# Fitting a minibinder to a mycobacterial FMN reductase-like protein

A lone phenylalanine lies on a strand of this target, beside a helix bearing isoleucine, methionine and valine side chains. Together they form a greasy patch on an NADPH-dependent FMN reductase-like domain-containing protein from Mycobacteriaceae.

Target sequence: MKVAIVCGNPKAGSRTLAAARALSSRLADDADITVIELSDFAAELFDWTSERVAAAKRQVLASDVAVVASPTFKASYTGMLKAFLDHFEAGELRGIFAVPFMTIGSDKHYLAAETQLRPVLVELGATVATESCCISMAQLADLDEVVYGWLERNSHGVRIFAVMTTVEKH

Starting binder: SSSYRRALEASAPLTGEELHEAFNIAMQMGKRRHAKFFLDQLRERHRTGSSRAPGDDVAGHLRDAQATFDAAEAADQ

Backbone model:
Amino acid sequence: MKVAIVCGNPKAGSRTLAAARALSSRLADDADITVIELSDFAAELFDWTSERVAAAKRQVLASDVAVVASPTFKASYTGMLKAFLDHFEAGELRGIFAVPFMTIGSDKHYLAAETQLRPVLVELGATVATESCCISMAQLADLDEVVYGWLERNSHGVRIFAVMTTVEKH
Amino acid sequence: SSSYRRALEASAPLTGEELHEAFNIAMQMGKRRHAKFFLDQLRERHRTGSSRAPGDDVAGHLRDAQATFDAAEAADQ
């Protein structure tokens, strides 16, 4: 299973990325993870000719599952993540599963990933077969338990990821 | 092949409802061969009377999935 993590955190190596990686490594025993740190090329996100942005898009398009991760800024995902997502045409993510993933500072934003991020990923043509993943800063202290709980609630959708990537073309 | 056997093993725990959802996802993604695989698993479950959960309407799932598949095949002609 090829998993792309798209991390929209303004700083590389974030706690948001660490949480997204913890989830992604448990989606399958054979998970092959590619990390796309948008902060590494943030200055190029408004350059529609950028090769770094084009290469990042190709990594997403080559994945089976895209874990699209952001901290919560102003009750939503980051403007930097949106700037990257704007490089995709509507429907361009067809054939890719997406997991909308957000870290939150307050429980009042527990719906931010579902109401703000998921609609954009669906517009781009991604299939969302699980709940959005929402992890509070307090929950990061028990990250393994929190990730296990999400995988358990979403075992159905995660099993669909596994089956869809193992069915051979004939 | 080993890929087909792995797909059977991975799909074996799925309910009829879950197989139907996987079928619908495969159809939405344009993966017609994957959709046929899930349809065949629904058909086998219906044939054997196998159910993974109480109240799982395997016959209903098979009927609806088969109708969707046949309509898509007809449209491609």

All structures were generated by modelling, and all effects on binding were predicted from them rather than measured. Each variant was compared with the parent, the best design up to that point. Residues numbered 77 or below belong to the binder, and higher numbers to the target.

## 1. Positions 21, 22 and 33

Glu21 to Lys, Ala22 to Lys and Arg33 to Gln: probable impairment. In the parent, Glu21 hydrogen-bonded to His156, Ala22 grazed Ile160 and Met164, and Arg33 bonded to the backbone of His170. The variant could not be placed reliably, so lost bonds and a charge near the greasy patch were only possible explanations.

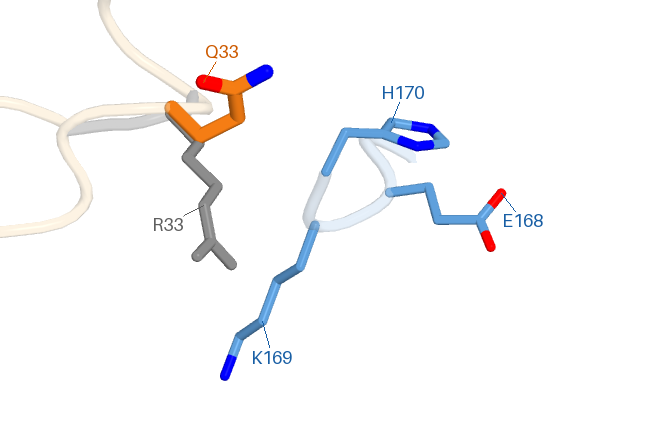
Arg33 to Gln, overlaid on the parent's pose near Glu168, Lys169 and His170, with the old side chain gray, the new one orange and target residues blue. The close-ups each come from a single predicted structure, whose polar contacts are dashed; the description keeps to bonds found in a majority of the models.

## 2. Position 64

Predicted affinity following Asp64 to Ser turned out about the same. Neither side chain, on the binder's fourth helix, made lasting contact with the target.

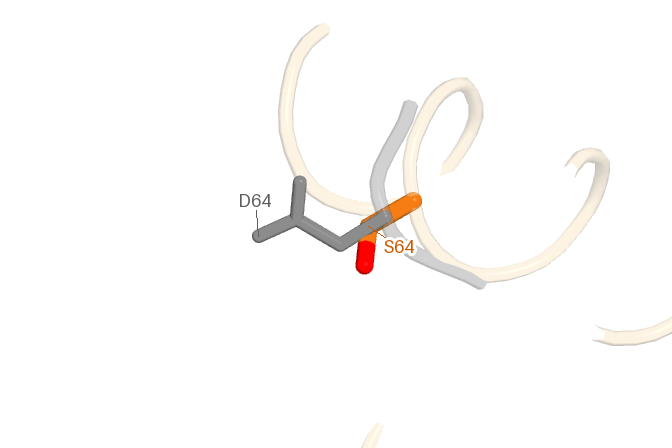
Asp64 to Ser, with no target residue near enough to draw.

## 3. Positions 13 and 34

With Pro13 to Asp and His34 to Val, predicted affinity rose sharply. Loop position 13 only brushed Arg159 before and after. On the third helix, His34 had hydrogen-bonded to the backbone of Met164 and Val167; Val34 gave up those bonds but lay against both residues and Glu168. Lys31 also gained contact with Glu168, and Arg33 bonded to its backbone.

A compact nonpolar side chain plausibly suited this spot and let its neighbours settle, although the two changes were not separated. Both were carried forward.

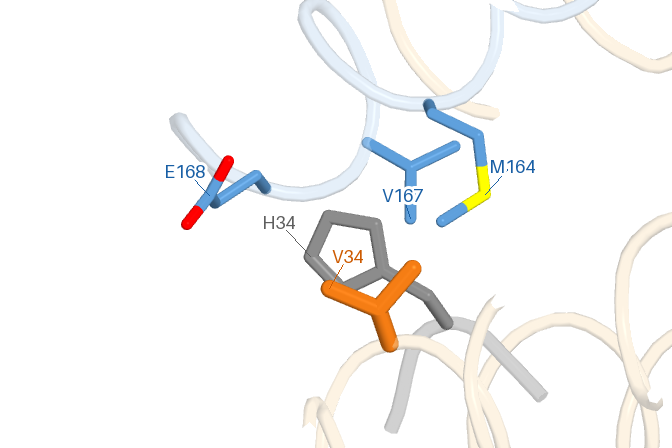
His34 to Val beside Met164, Val167 and Glu168.

## 4. Positions 33 and 37

Arg33 to Ser with Phe37 to Leu: probable impairment, and a large one. Leu37 still touched Val167, but Ser33 lost arginine's bonds to the backbone of Glu168 and His170. Serine was presumably too short to reach, though the smaller side chain at 37 may have cost something too.

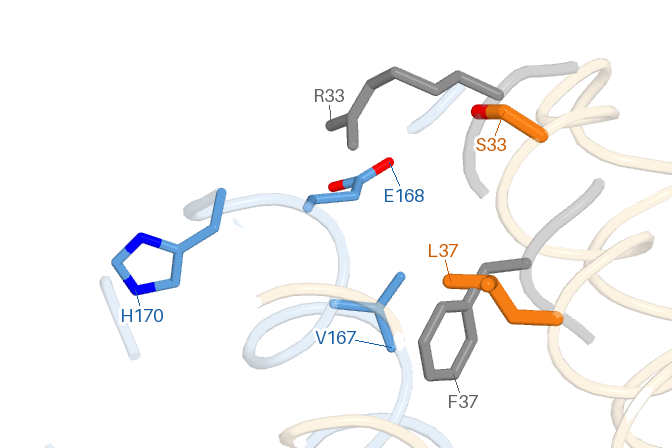
Arg33 to Ser and Phe37 to Leu near Val167, Glu168 and His170.

## 5. Positions 4, 29 and 33

Computed affinity following Tyr4 to Trp, Met29 to Ile and Arg33 to Tyr turned out far lower. Tyr4 had rested on His170, Met29 had stretched across Gly95, Ile96, Phe97 and Thr127, and Arg33 had held the target's backbone. No dependable pose emerged to show which change mattered.

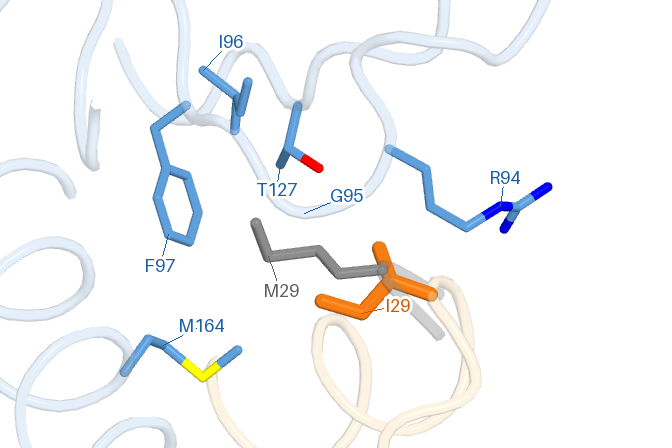
Met29 to Ile beside Gly95, Ile96, Phe97 and Thr127.

## 6. Position 3

With Ser3 to His, expected affinity stayed about where it was. On the first helix, histidine kept serine's contact with His170 and added Lys169, apparently too peripheral a gain to matter. The parent kept serine.

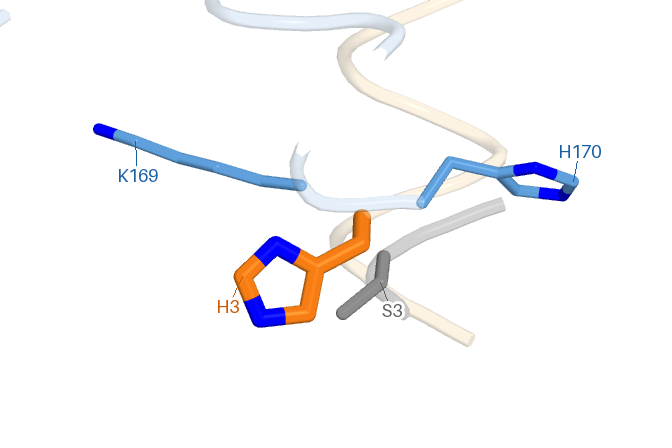
Ser3 to His near Lys169 and His170.

## 7. Positions 14, 31 and 37

Leu14 to Ile, Lys31 to Glu and Phe37 to Val: probable severe impairment. Leu14 had touched Arg159, and Phe37 had covered Val167. Lys31, in a loop, had bonded to the Gly95 backbone and formed a salt bridge with Glu168. Reversing that charge could have replaced attraction with repulsion, but the variant had no trustworthy pose to confirm it.

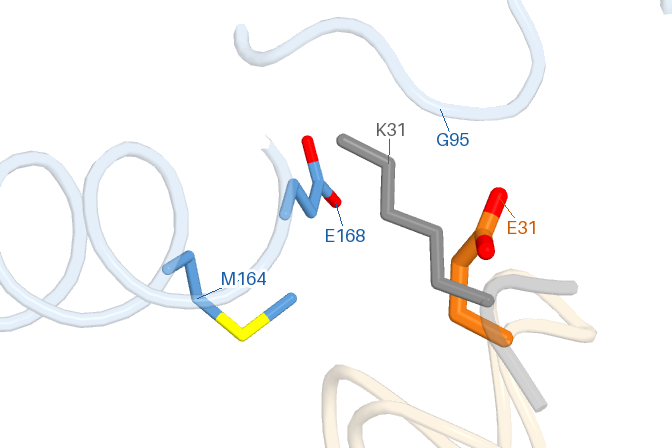
Lys31 to Glu near Gly95, Met164 and Glu168.

## 8. Positions 14 and 33

Predicted affinity following Leu14 to Met and Arg33 to Met turned out lower. Met14 met Arg159 as leucine had, while Met33 made no stable contact. Methionine is long but lacks arginine's hydrogen-bond donors, making position 33 the likelier cause.

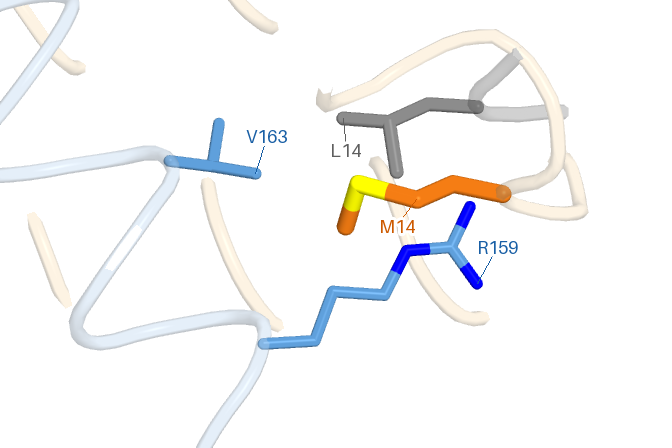
Leu14 to Met beside Arg159 and Val163.

## 9. Positions 7 and 14

With Ala7 to Asn and Leu14 to Tyr, modelled affinity fell. Position 7 left Val167 for Ala162, Val163 and Thr166, hydrogen-bonding to the last. Tyr14 reached His156 as well as Arg159. However, Ser3, Ala10 and Glu21 each lost a contact, suggesting that the larger side chains shifted the binder into a poorer fit.

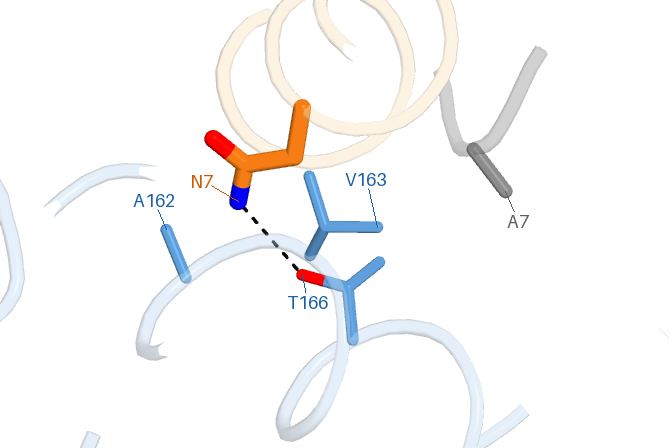
Ala7 to Asn near Ala162, Val163 and Thr166, with the parent overlaid on the variant's pose.

## 10. Positions 25, 33 and 34

Ile25 to Asn, Arg33 to Ala and Val34 to Ala: probable impairment. On the second helix, Asn25 touched Thr127 instead of Phe97 and Ile160. Both alanines bonded to Glu168 through their backbones, but position 33 lost His170 and position 34 lost Val167. Reduced nonpolar coverage was a plausible cause, though no change was isolated.

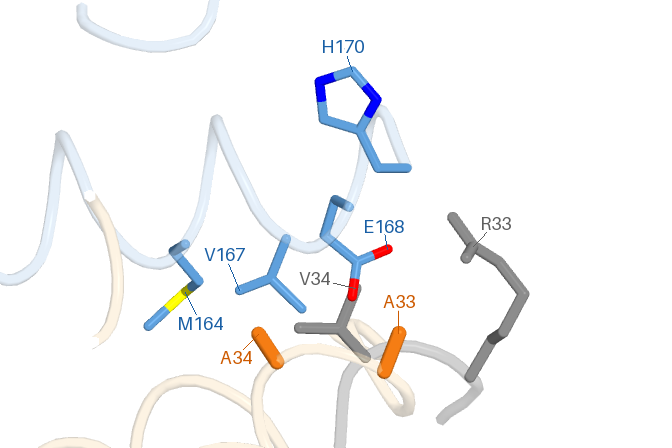
Val34 to Ala and Arg33 to Ala near Met164, Val167, Glu168 and His170.

## 11. Position 25

Predicted affinity following Ile25 to Met turned out higher. Isoleucine had touched Phe97 and Ile160; methionine lay against Ile160, Phe161 and Met164. Met29 also gained Phe161 and Met164, while Lys31 lost its bond to Gly95. A longer, flexible side chain seemed to fill the greasy patch better, and Met25 joined the parent.

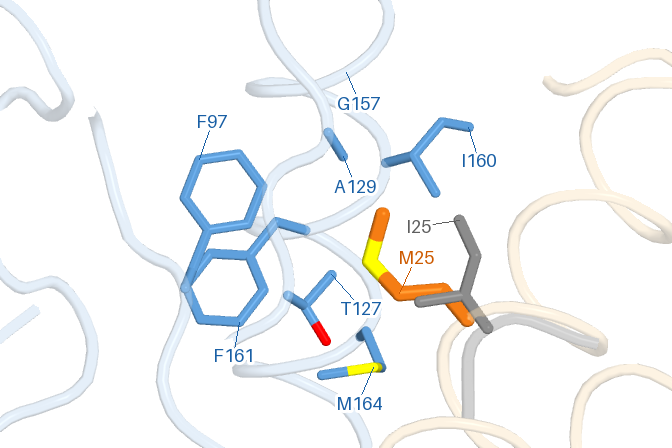
Ile25 to Met among Phe97, Ile160, Phe161 and Met164.

## 12. Position 34

With Val34 to Asp, computed affinity fell steeply. Valine had nestled against Val167 and Glu168. Aspartate put a negative charge against nonpolar Met164 and Val167, close to the like charge of Glu168. Both the burial and the repulsion probably hurt.

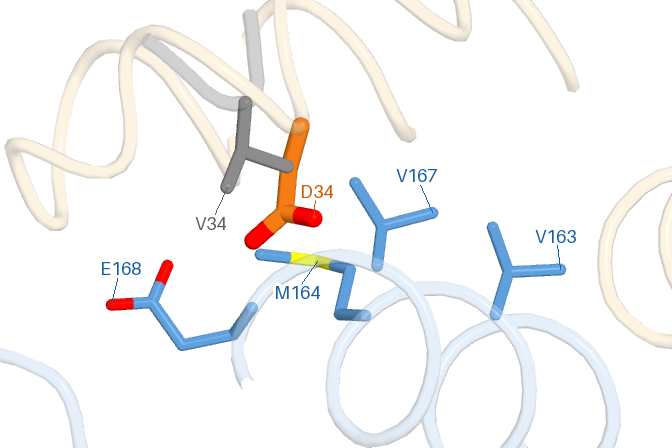
Val34 to Asp beside Met164, Val167 and Glu168.

## 13. Positions 3, 11 and 22

Ser3 to His, Ser11 to Val and Ala22 to Leu: probable improvement. His3 again added Lys169, and Val11 only skimmed Val163 and Val167. Where Ala22 had scarcely reached Ile160, Leu22 sat against both Ile160 and Met164. Met25 contacted Phe97 and Lys31 recovered its Gly95 bond, although Glu18 and Glu21 lost some contact with the target's helix.

Since His3 alone had made little difference earlier, Leu22 was the likeliest contributor, though it was never tested singly. All three changes were kept.

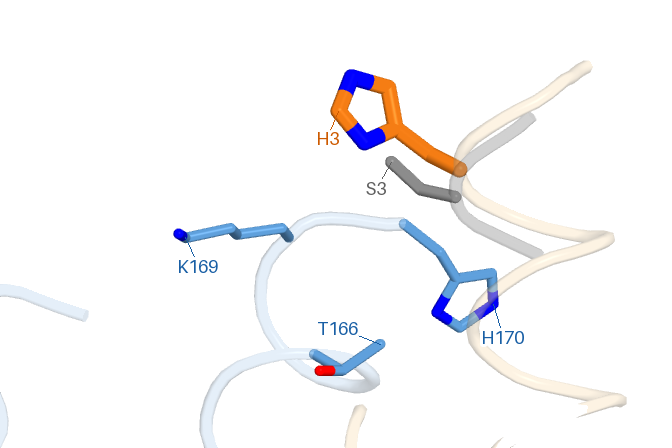
Ser3 to His near Thr166, Lys169 and His170.

## 14. Position 37

Expected affinity following Phe37 to Leu turned out lower. Both side chains touched Val167 and His170, but His3 lost its contact with His170. The broad aromatic ring may have covered this surface more fully than leucine could.

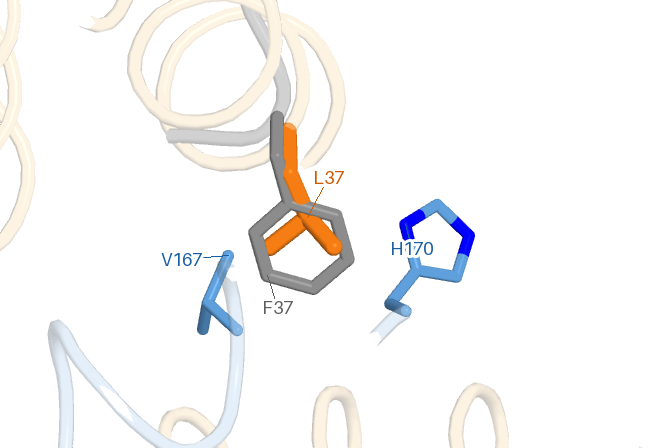
Phe37 to Leu beside Val167 and His170.

## 15. Positions 6, 25 and 37

With Arg6 to Met, Met25 to Gly and Phe37 to Ala, predicted affinity dropped greatly. Position 6 remained marginal to Thr166. Gly25 lost Phe97, Thr127 and Ile160, merely grazing Met164, while Ala37 lost His170 and hardly reached Val167. Removing both large side chains probably hollowed out the interface, and glycine may also have loosened the second helix.

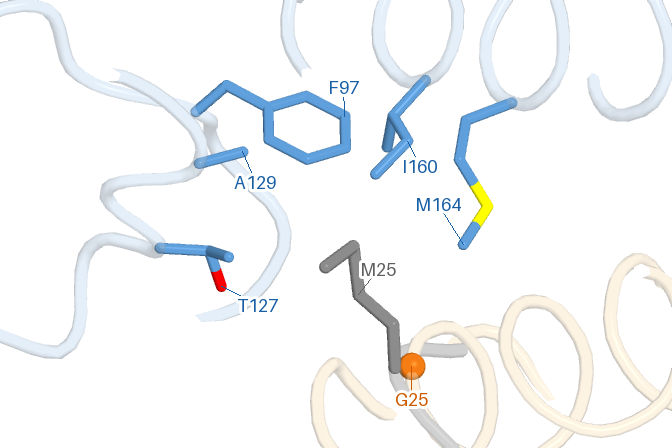
Met25 to Gly near Phe97, Thr127, Ile160 and Met164.

## 16. Position 20

His20 to Gln: probably a wash. Neither side chain, on the second helix, engaged the target consistently. Met29 gained a contact with Ile96 to no evident benefit, and the parent was retained.

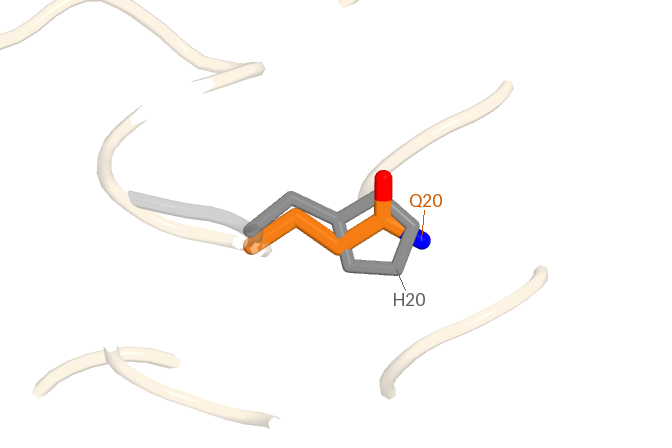
His20 to Gln, with no target residue within drawing range.

## The resulting design

The best design was variant 13, carrying Ser3 to His, Ser11 to Val, Pro13 to Asp, Ala22 to Leu, Ile25 to Met and His34 to Val. It had a confidently modelled interface and was predicted to bind far better than the starting binder.

Final sequence: SSHYRRALEAVADLTGEELHELFNMAMQMGKRRVAKFFLDQLRERHRTGSSRAPGDDVAGHLRDAQATFDAAEAADQ

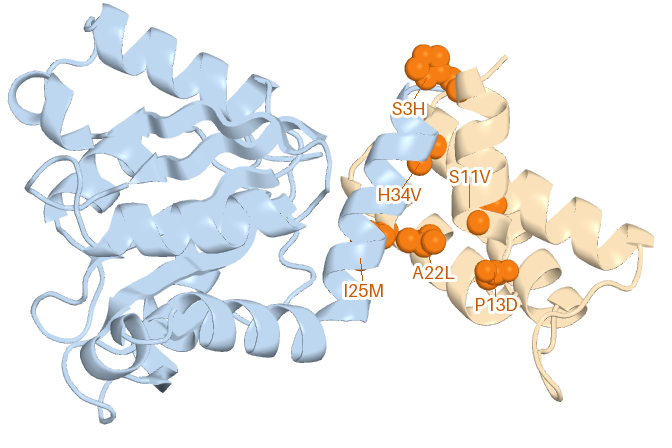
The final complex, with the target pale blue, the binder pale orange and side chains that differ from the start as orange spheres.

## What the target wanted

The predictions favored nonpolar coverage of the target's Phe97, Ile160, Val163, Met164 and Val167. On the binder's second helix, that meant a long, flexible Met25, flanked by Leu22 and Met29. On the third, it meant a compact Val34 and an aromatic Phe37. Ala26 and Phe38 also lined this surface but were never varied.

At the rim, the favored designs kept Glu21 bonded to His156, a positive Lys31 paired with Glu168, and Arg33 donating hydrogen bonds to the backbone of Glu168 and His170. These were only changed alongside other residues, so their individual worth remained uncertain.

The predictions argued most directly against a negative charge at 34 and a smaller side chain at 37. Less directly, they disfavored a tiny or polar residue at 25, an acid at 31, replacing Arg33, and enlarging 7 and 14 together. The single changes at 3, 20 and 64 made little predicted difference.